# Minibinder mutations against the methyltransferase RsmD

The target is the bacterial 16S rRNA (guanine(966)-N(2))-methyltransferase RsmD.

Target sequence: MRITGGKFKGRALRFPSRSSSRPTTDFLREALFNLLGPQTEQSFLDLFAGSGSVGLEAASRGAKQIVFVEKNGKLIGVIRENVSLCGCSEQSRIIHDDIASALRALSDQSCRFDVIFADPPYGRGFIGQTLTALQSCPVMEKSGTLVLQHSVREPLPALPGTWFVADRRKYGENLLTFIRMDSA

Starting binder sequence: DELERFVERLLRFYPDPRLREELRRLVEEAKRFFSDDELEQTLRVYRRRYGGSPEAFVAWLREFVERIQ

The two are predicted to dock like this:
């Protein structure tokens, strides 16, 4: 697994045993950031961060702040190692917690993000839970984008509030869905 | 069924039968990748943005659906 663009391009990331093969592949991560564009001066939230590859890609592509949320303690150790290997500890915050608790804390601190990425486990109801938590604990900038990676077999539930799908792309059995808030 | 009611109400503003048929086709194609709920909400947002132009709305929807491929 390697960073695909930006100032860390080609950096090999540490990766735990492959329990799911579901970590974002180099190909899918590259496609994601080609669609997102430069991350210069962006604040980036990596929910369900895993090894941190998506958040670190954002850092490589110019993001000024990255927040990683991960519940699994072994993966937290991997994220810390990868952040250190990339030399981006000062712009990184690592939250060892579940999504709902992390979002509540971030919202209480008035944190806002230009990009929020979520790749929850497939078929476990986490998509709905994530959308509910993001609605209850607002952390997205008004002009921000929520990106969900989810299965073609798992359509999204009703979107909260004025949220709408700005774009959707298919990569094999995976969808990348880009959600924005309608200001009107 | 809410989606179908929304689409039927929208079609009342479409004078061109070919645009009406294309809208129906595009909505059915989109349902392969969207739940009815998320699609309805997305279509409502874009209807407001293109509300005075059935041609612009259908053109947007055509590109939107094609990009999913």
């Amino acid at each position: 697994m390697r960073i695909t663009g930006g100032k860390f391009k080609g950096r090999a990331l540490r990766f735990p045993s492959r329990s799911s093969s579901r970590p974002t592949t180099d190909f899918l991560r590259e496609a994601l950031f080609n669609l997102l564009g430069p991350q210069t001066e962006q604040s980036f939230l990596d929910l369900f961060a895993g090894s941190g590859s998506v958040g670190l890609e954002a850092a490589s592509r110019g993001a000024k702040q990255i927040v990683f949320v991960e519940k699994n303690g072994k993966l937290i150790g991997v994220i810390r190692e990868n952040v250190s290997l990339c030399g981006c500890s000062e712009q990184s915050r690592i939250i060892h917690d579940d999504i709902a608790s992390a979002l509540r804390a971030l919202s209480d601190q008035s944190c806002r993000f230009d990009v929020i990425f979520a790749d929850p486990p497939y078929g476990r109801g986490f998509i709905g839970q994530t959308l509910t938590a993001l609605q209850s604990c607002p952390v997205m900038e008004k002009s921000g984008t929520l990106v969900l990676q989810h299965s073609v077999r798992e359509p999204l539930p009703a979107l909260p509030g004025t949220w709408f799908v700005a774009d959707r792309r298919k990569y094999g059995e995976n969808l990348l869905t880009f959600i924005r808030m309608d200001s009107a | 069924d809410e989606l179908e009611r929304f689409v039927e109400r929208l079609l009342r503003f479409y004078p061109d039968p070919r645009l009406r048929e294309e809208l129906r086709r595009l909505v059915e194609e989109a349902k392969r990748f969207f739940s009815d709920d998320e699609l309805e909400q997305t279509l409502r947002v874009y209807r407001r943005r293109y509300g005075g132009s059935p041609e612009a709305f259908v053109a947007w929807l055509r590109e939107f659906v094609e990009r999913i491929q």

All structures and changes in binding described here are predictions, not measurements.

Mutant 1. The starting binder, which is the first baseline, receives Ser35→Ile and Tyr46→Trp. The predicted outcome is much worse. In the baseline, the binder's loop residue Ser35 hydrogen-bonds to the backbone of target Leu156, and Tyr46, in helix 3, rests against target Phe164. Isoleucine has no hydroxyl for that bond, and tryptophan needs more room. The mutant has no reliable bound structure, and either mutation could be responsible.

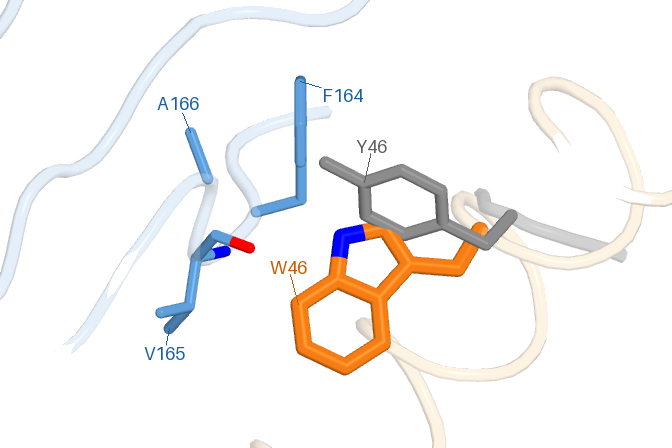
Tyr46→Trp overlaid on the baseline pose near target Phe164, Val165 and Ala166, with the old side chain gray, the new one orange and target residues blue. Here and below, any dashes link polar atoms that lie close in one sampled model; some don't hold up in repeat predictions, and the text doesn't count them.

Mutant 2. With Asp37→Asn and Ile68→Val, the complex is predicted to form less readily. In helix 3, Asn37 keeps the contact with target Ala158 and adds a hydrogen bond to the backbone of target Leu159. In helix 4, Val68 still touches target Arg168 but lacks the main-chain bond to target Lys170. Binder Gln41 gains a bond to the target's Pro160 backbone, while binder Ser35 and Glu38 lose theirs to Leu156. The losses may outweigh the gains, and both mutations are dropped.

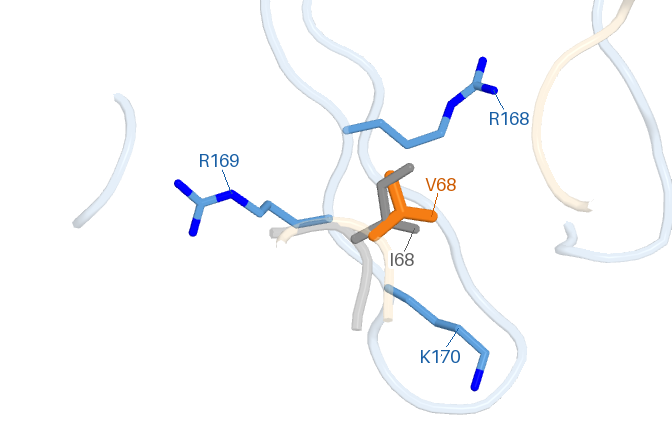
Ile68→Val beside target Arg168, Arg169 and Lys170.

Mutant 3. In silico, the affinity of the Val45→Leu mutant falls far below the baseline's. Val45, in helix 3, sits against target Phe164 and Asp182. Leucine is also hydrophobic but reaches farther, so it may fit this spot poorly. No dependable pose emerges to test that idea.

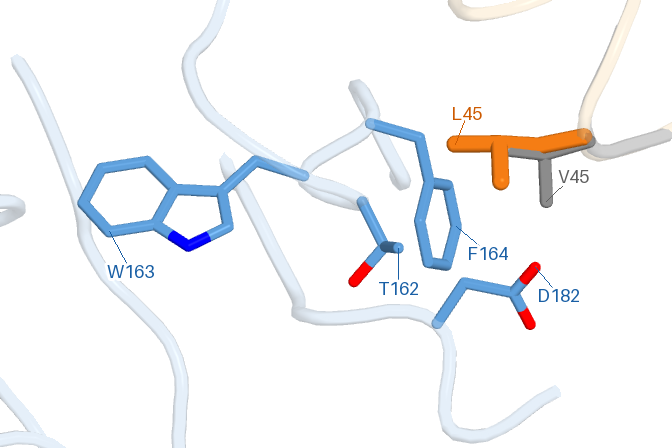
Val45→Leu overlaid on the baseline pose near target Thr162, Trp163, Phe164 and Asp182.

Mutant 4. The predicted effect of Arg48→Asp on binding is strongly negative. Arg48, in helix 3, forms a salt bridge with target Asp182. Aspartate cannot make that bridge and brings a like charge toward the target's carboxylate. Repulsion is a plausible cause, although the mutant cannot be placed on the target with confidence.

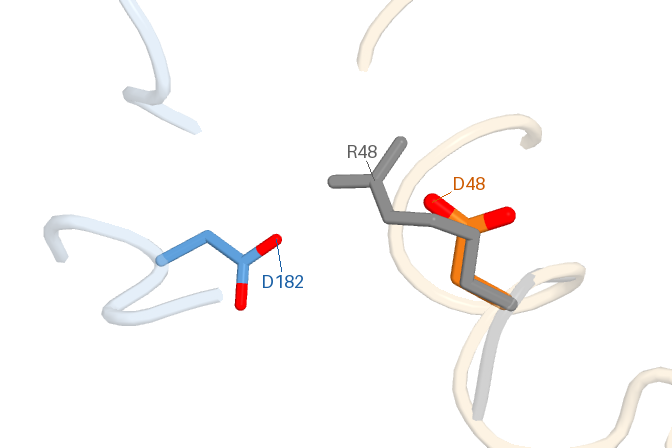
Arg48→Asp overlaid on the baseline pose near target Asp182.

Mutant 5. For Tyr46→Phe with Ile68→Leu, the prediction in a word is worse. Phe46 meets target Phe164 as the tyrosine does. Leu68 touches target Arg169 as well as Arg168, but the main-chain bond to target Lys170 is gone, and binder Phe64 loses contact with target Val165. This suggests a less favorable seating of helix 4, though the pair does not isolate a cause.

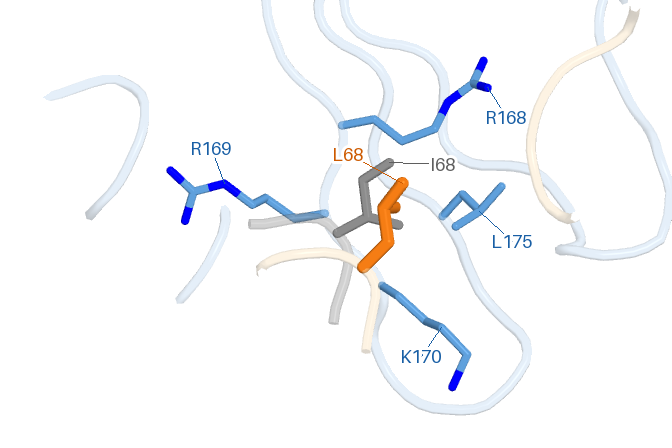
Ile68→Leu beside target Arg168, Arg169, Lys170 and Leu175.

Mutant 6. If the binder carries Tyr46→Asp and Phe64→Leu, its complex is expected to form far less readily. The two baseline rings lie against target Phe164 and Val165, respectively. Aspartate puts a charge next to a nonpolar surface, and leucine offers less area than phenylalanine. Either could weaken the packing, but the mutant yields no trustworthy pose.

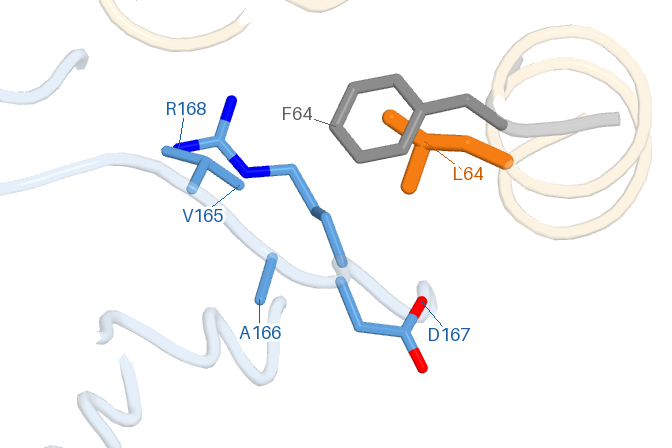
Phe64→Leu near target Val165, Ala166, Asp167 and Arg168.

Mutant 7. Phe33→Trp with Ile68→Val improves computed affinity over the baseline. Position 33, in helix 2, keeps its backbone hydrogen bond to target Arg168 and its contact with target Lys170, and the larger indole also reaches target Val152. Val68 again touches target Arg168 without the main-chain bond to Lys170. The extra nonpolar contact is a reasonable explanation for the gain, but neither mutation is tested alone. Both are carried into the new baseline.

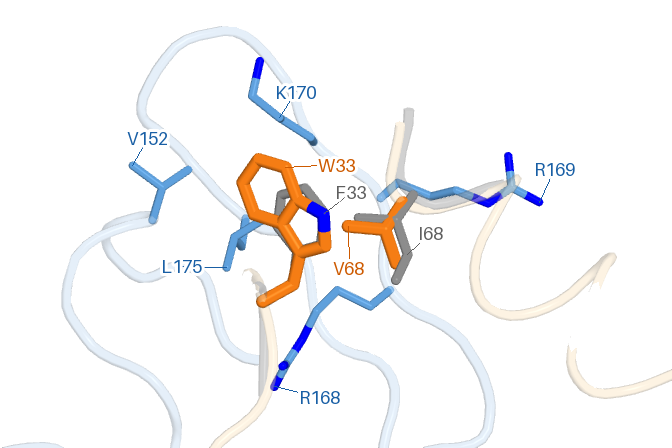
Phe33→Trp and Ile68→Val with target Val152, Arg168, Arg169, Lys170 and Leu175.

Mutant 8. Arg48→Gly has a negative effect on predicted binding. Glycine makes no lasting contact with the target, so the salt bridge to target Asp182 disappears, and glycine also tends to destabilize helices. The penalty is smaller than that of aspartate on the earlier baseline, consistent with a missing charge costing less than a reversed one.

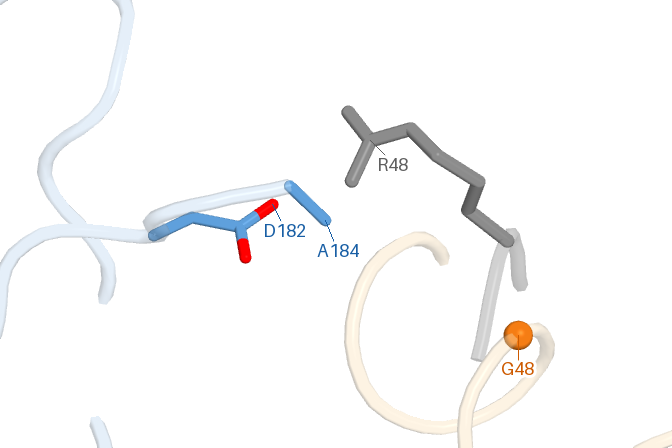
Arg48→Gly near target Asp182 and Ala184.

Mutant 9. The predicted verdict on Asp37→Gln is much better. Gln37 still lies against target Ala158, and it hydrogen-bonds to the backbone of target Leu159. Unlike a carboxylate, an amide can donate such a bond. Elsewhere, binder Trp33 trades target Val152 for Leu175, binder Glu38 shifts its packing from target Leu156 to Val165, and binder Ser35 loses its bond to Leu156.

Asn37 also bonds to Leu159 in mutant 2, which fares worse with a second mutation on a different baseline. The bond alone may therefore not explain the gain, and glutamine's extra length may matter. Gln37 joins the baseline.

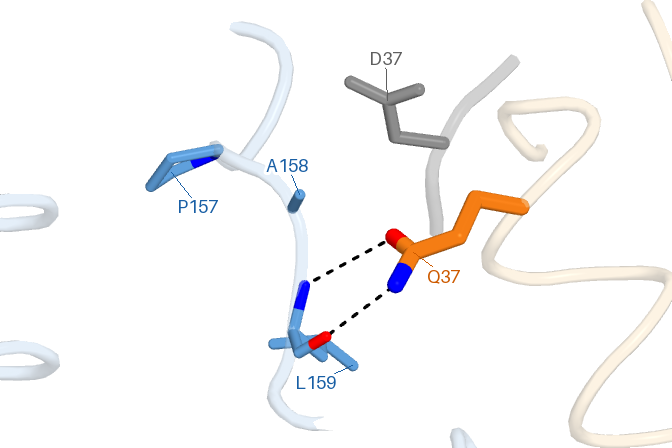
Asp37→Gln beside target Pro157, Ala158 and Leu159.

Mutant 10. With Arg49→Ile, the complex is predicted to form much less readily. In the starting design, Arg49 of helix 3 packs against target Phe164 and pairs with target Asp182, but in the current baseline it only grazes Phe164. The mutant has no credible pose, and so slight a contact does not explain so large a drop. Losing a positive charge in the neighborhood of Asp182 may contribute.

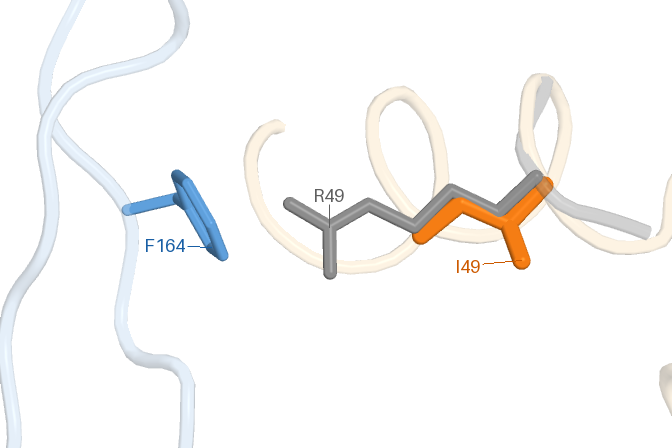
Arg49→Ile overlaid on the baseline pose near target Phe164.

Mutant 11. In silico, the mutant with Gln41→Asn and Tyr46→Phe is about level with the baseline in affinity. Asn41, in helix 3, keeps the hydrogen bonds to the backbone of target Pro160 and Trp163, and also touches target Phe164. Phe46 stays against that same ring, and binder Gln37 adds packing with target Leu159. The shorter amide seems to do the same job. The baseline is unchanged.

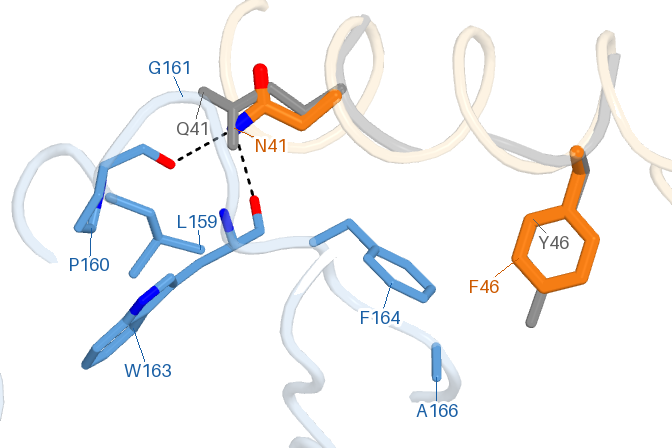
Gln41→Asn and Tyr46→Phe with target Leu159, Pro160, Gly161, Trp163, Phe164 and Ala166.

Mutant 12. The predicted effect of Gln41→Asn with Pro54→Asp is roughly neutral. Asn41 again holds the backbone of target Pro160 and Trp163, and here touches target Gly161 and Phe164. Position 54, in helix 4, has no persistent target contact with either side chain. Binder Gln37 gains packing with target Leu159, while binder Trp33 loses target Leu175. The preserved hydrogen bonds probably account for the similar result, and neither mutation is kept.

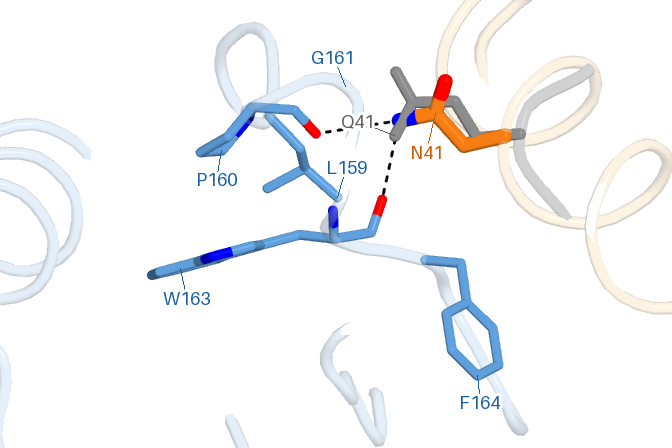
Gln41→Asn beside target Leu159, Pro160, Gly161, Trp163 and Phe164.

Mutant 13. Val45→Leu, now made on the current baseline, is predicted to be worse. Leu45 retains target Phe164 but loses target Asp182, and binder Trp33 no longer reaches target Leu175. The decline is milder than in mutant 3, yet both suggest that valine's compact shape suits this position better.

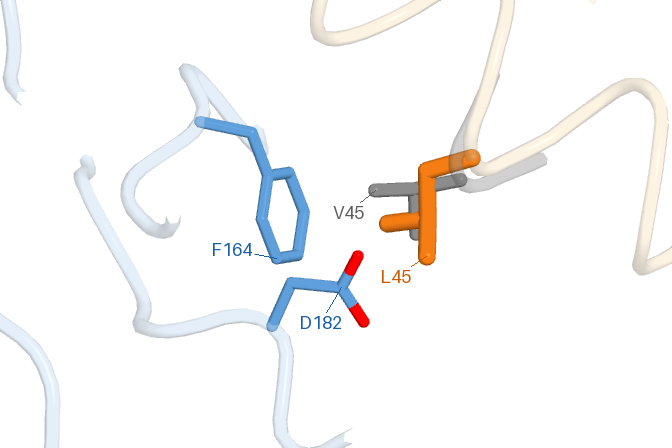
Val45→Leu beside target Phe164 and Asp182.

Mutant 14. If the binder takes Val45→Ala and Tyr46→Phe, the complex is expected to form less readily. Ala45 touches target Phe164 but not Asp182, while Phe46 keeps Phe164 and adds target Ala166. Since Phe46 is tolerated in mutant 11, the likelier cause is that alanine fills too little of valine's space.

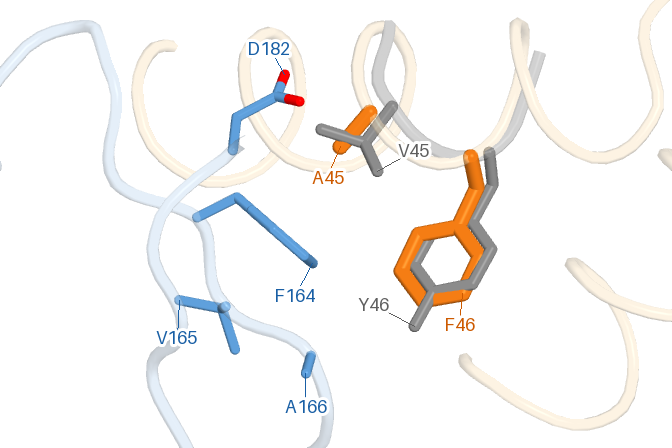
Val45→Ala and Tyr46→Phe with target Phe164, Val165, Ala166 and Asp182.

Mutant 15. Computed affinity for Phe34→Leu drops well below the baseline's. Phe34, in the loop between helices 2 and 3, spans target Val165 and Arg168. Leucine keeps only Val165, and binder Trp33 next door loses target Leu175. A broad aromatic face can lie along an arginine side chain in a way leucine cannot, which probably explains much of the loss.

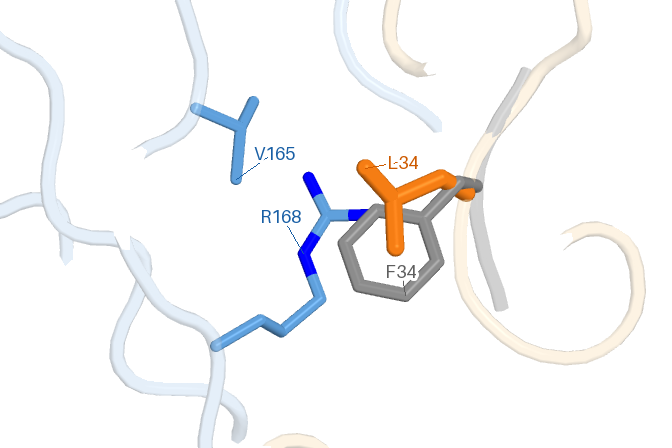
Phe34→Leu beside target Val165 and Arg168.

Mutant 16. Tyr46→Phe alone has an essentially neutral effect on predicted binding and is not kept. The ring remains against target Phe164, so the hydroxyl appears dispensable. Binder Trp33 loses target Leu175 here too, suggesting that this contact matters little by itself. The result also points toward Ala45 as the cause in mutant 14 and, less firmly, Leu68 in mutant 5.

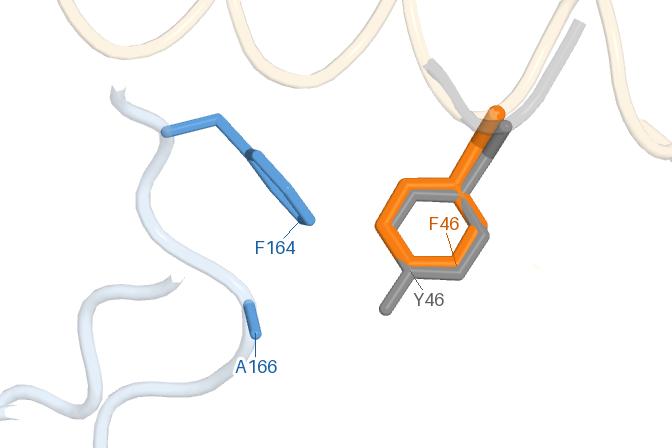
Tyr46→Phe beside target Phe164 and Ala166.

Mutant 17. Val45→Ala with Trp60→Glu comes out much worse in the prediction. Ala45 again keeps target Phe164 and loses Asp182, and binder Tyr46 parts from Phe164. In helix 4, binder Phe64 gains target Val165 and Ala166, and binder Arg67 packs against target Asp167. Position 60, in the same helix, has no stable target contact before or after. Replacing its large ring with a charge may disturb the binder's own packing, but the two mutations are not separated here.

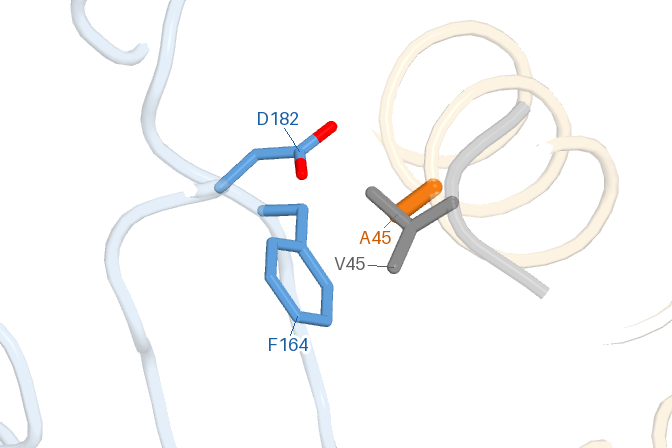
Val45→Ala beside target Phe164 and Asp182.

The best design overall is mutant 9, which carries Phe33→Trp, Asp37→Gln and Ile68→Val. It is predicted to bind far better than the starting design, with a confidently modelled interface.

Final binder sequence: DELERFVERLLRFYPDPRLREELRRLVEEAKRWFSDQELEQTLRVYRRRYGGSPEAFVAWLREFVERVQ

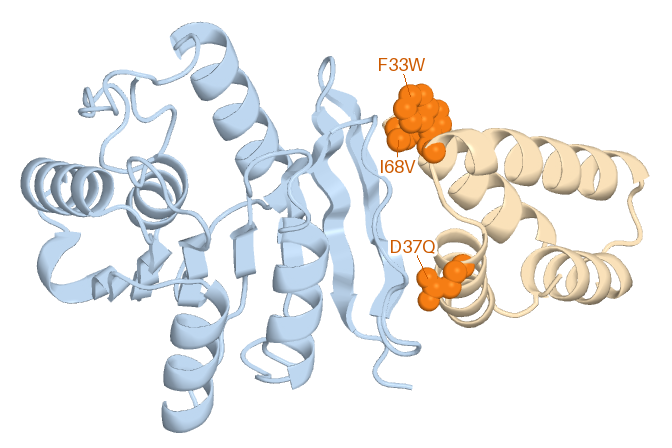
The final complex, with the target pale blue, the binder pale orange and the side chains that differ from the start as orange spheres.

The predictions favor a binder that covers the target's strand from Trp163 to Lys170 and the loop before it. Along the strand they favor aromatics: Phe34 across target Val165 and Arg168, tyrosine or phenylalanine at 46 against target Phe164, and Trp33 against target Lys170, although Trp33 is supported only together with Val68. Binder position 45, against target Phe164 and Asp182, does best as valine.

The target's exposed backbone suits neutral polar side chains: Gln37 for Leu159, and glutamine or asparagine at 41 for Pro160 and Trp163. Its Asp182 favors a positive partner in binder Arg48, and binder Arg49 is worth keeping despite its slight contact. Binder Thr42 bonds to the backbone of target Val165, while binder Glu38 and Arg67 pair with target Arg168 and Asp167, though none of these three is tested by mutation.

The predictions argue against leucine at binder position 34, leucine or alanine at 45, aspartate or glycine at 48, and isoleucine at 49. They also caution against replacing the binder's Tyr46 or Trp60 with an acid, though that evidence comes only from double mutants.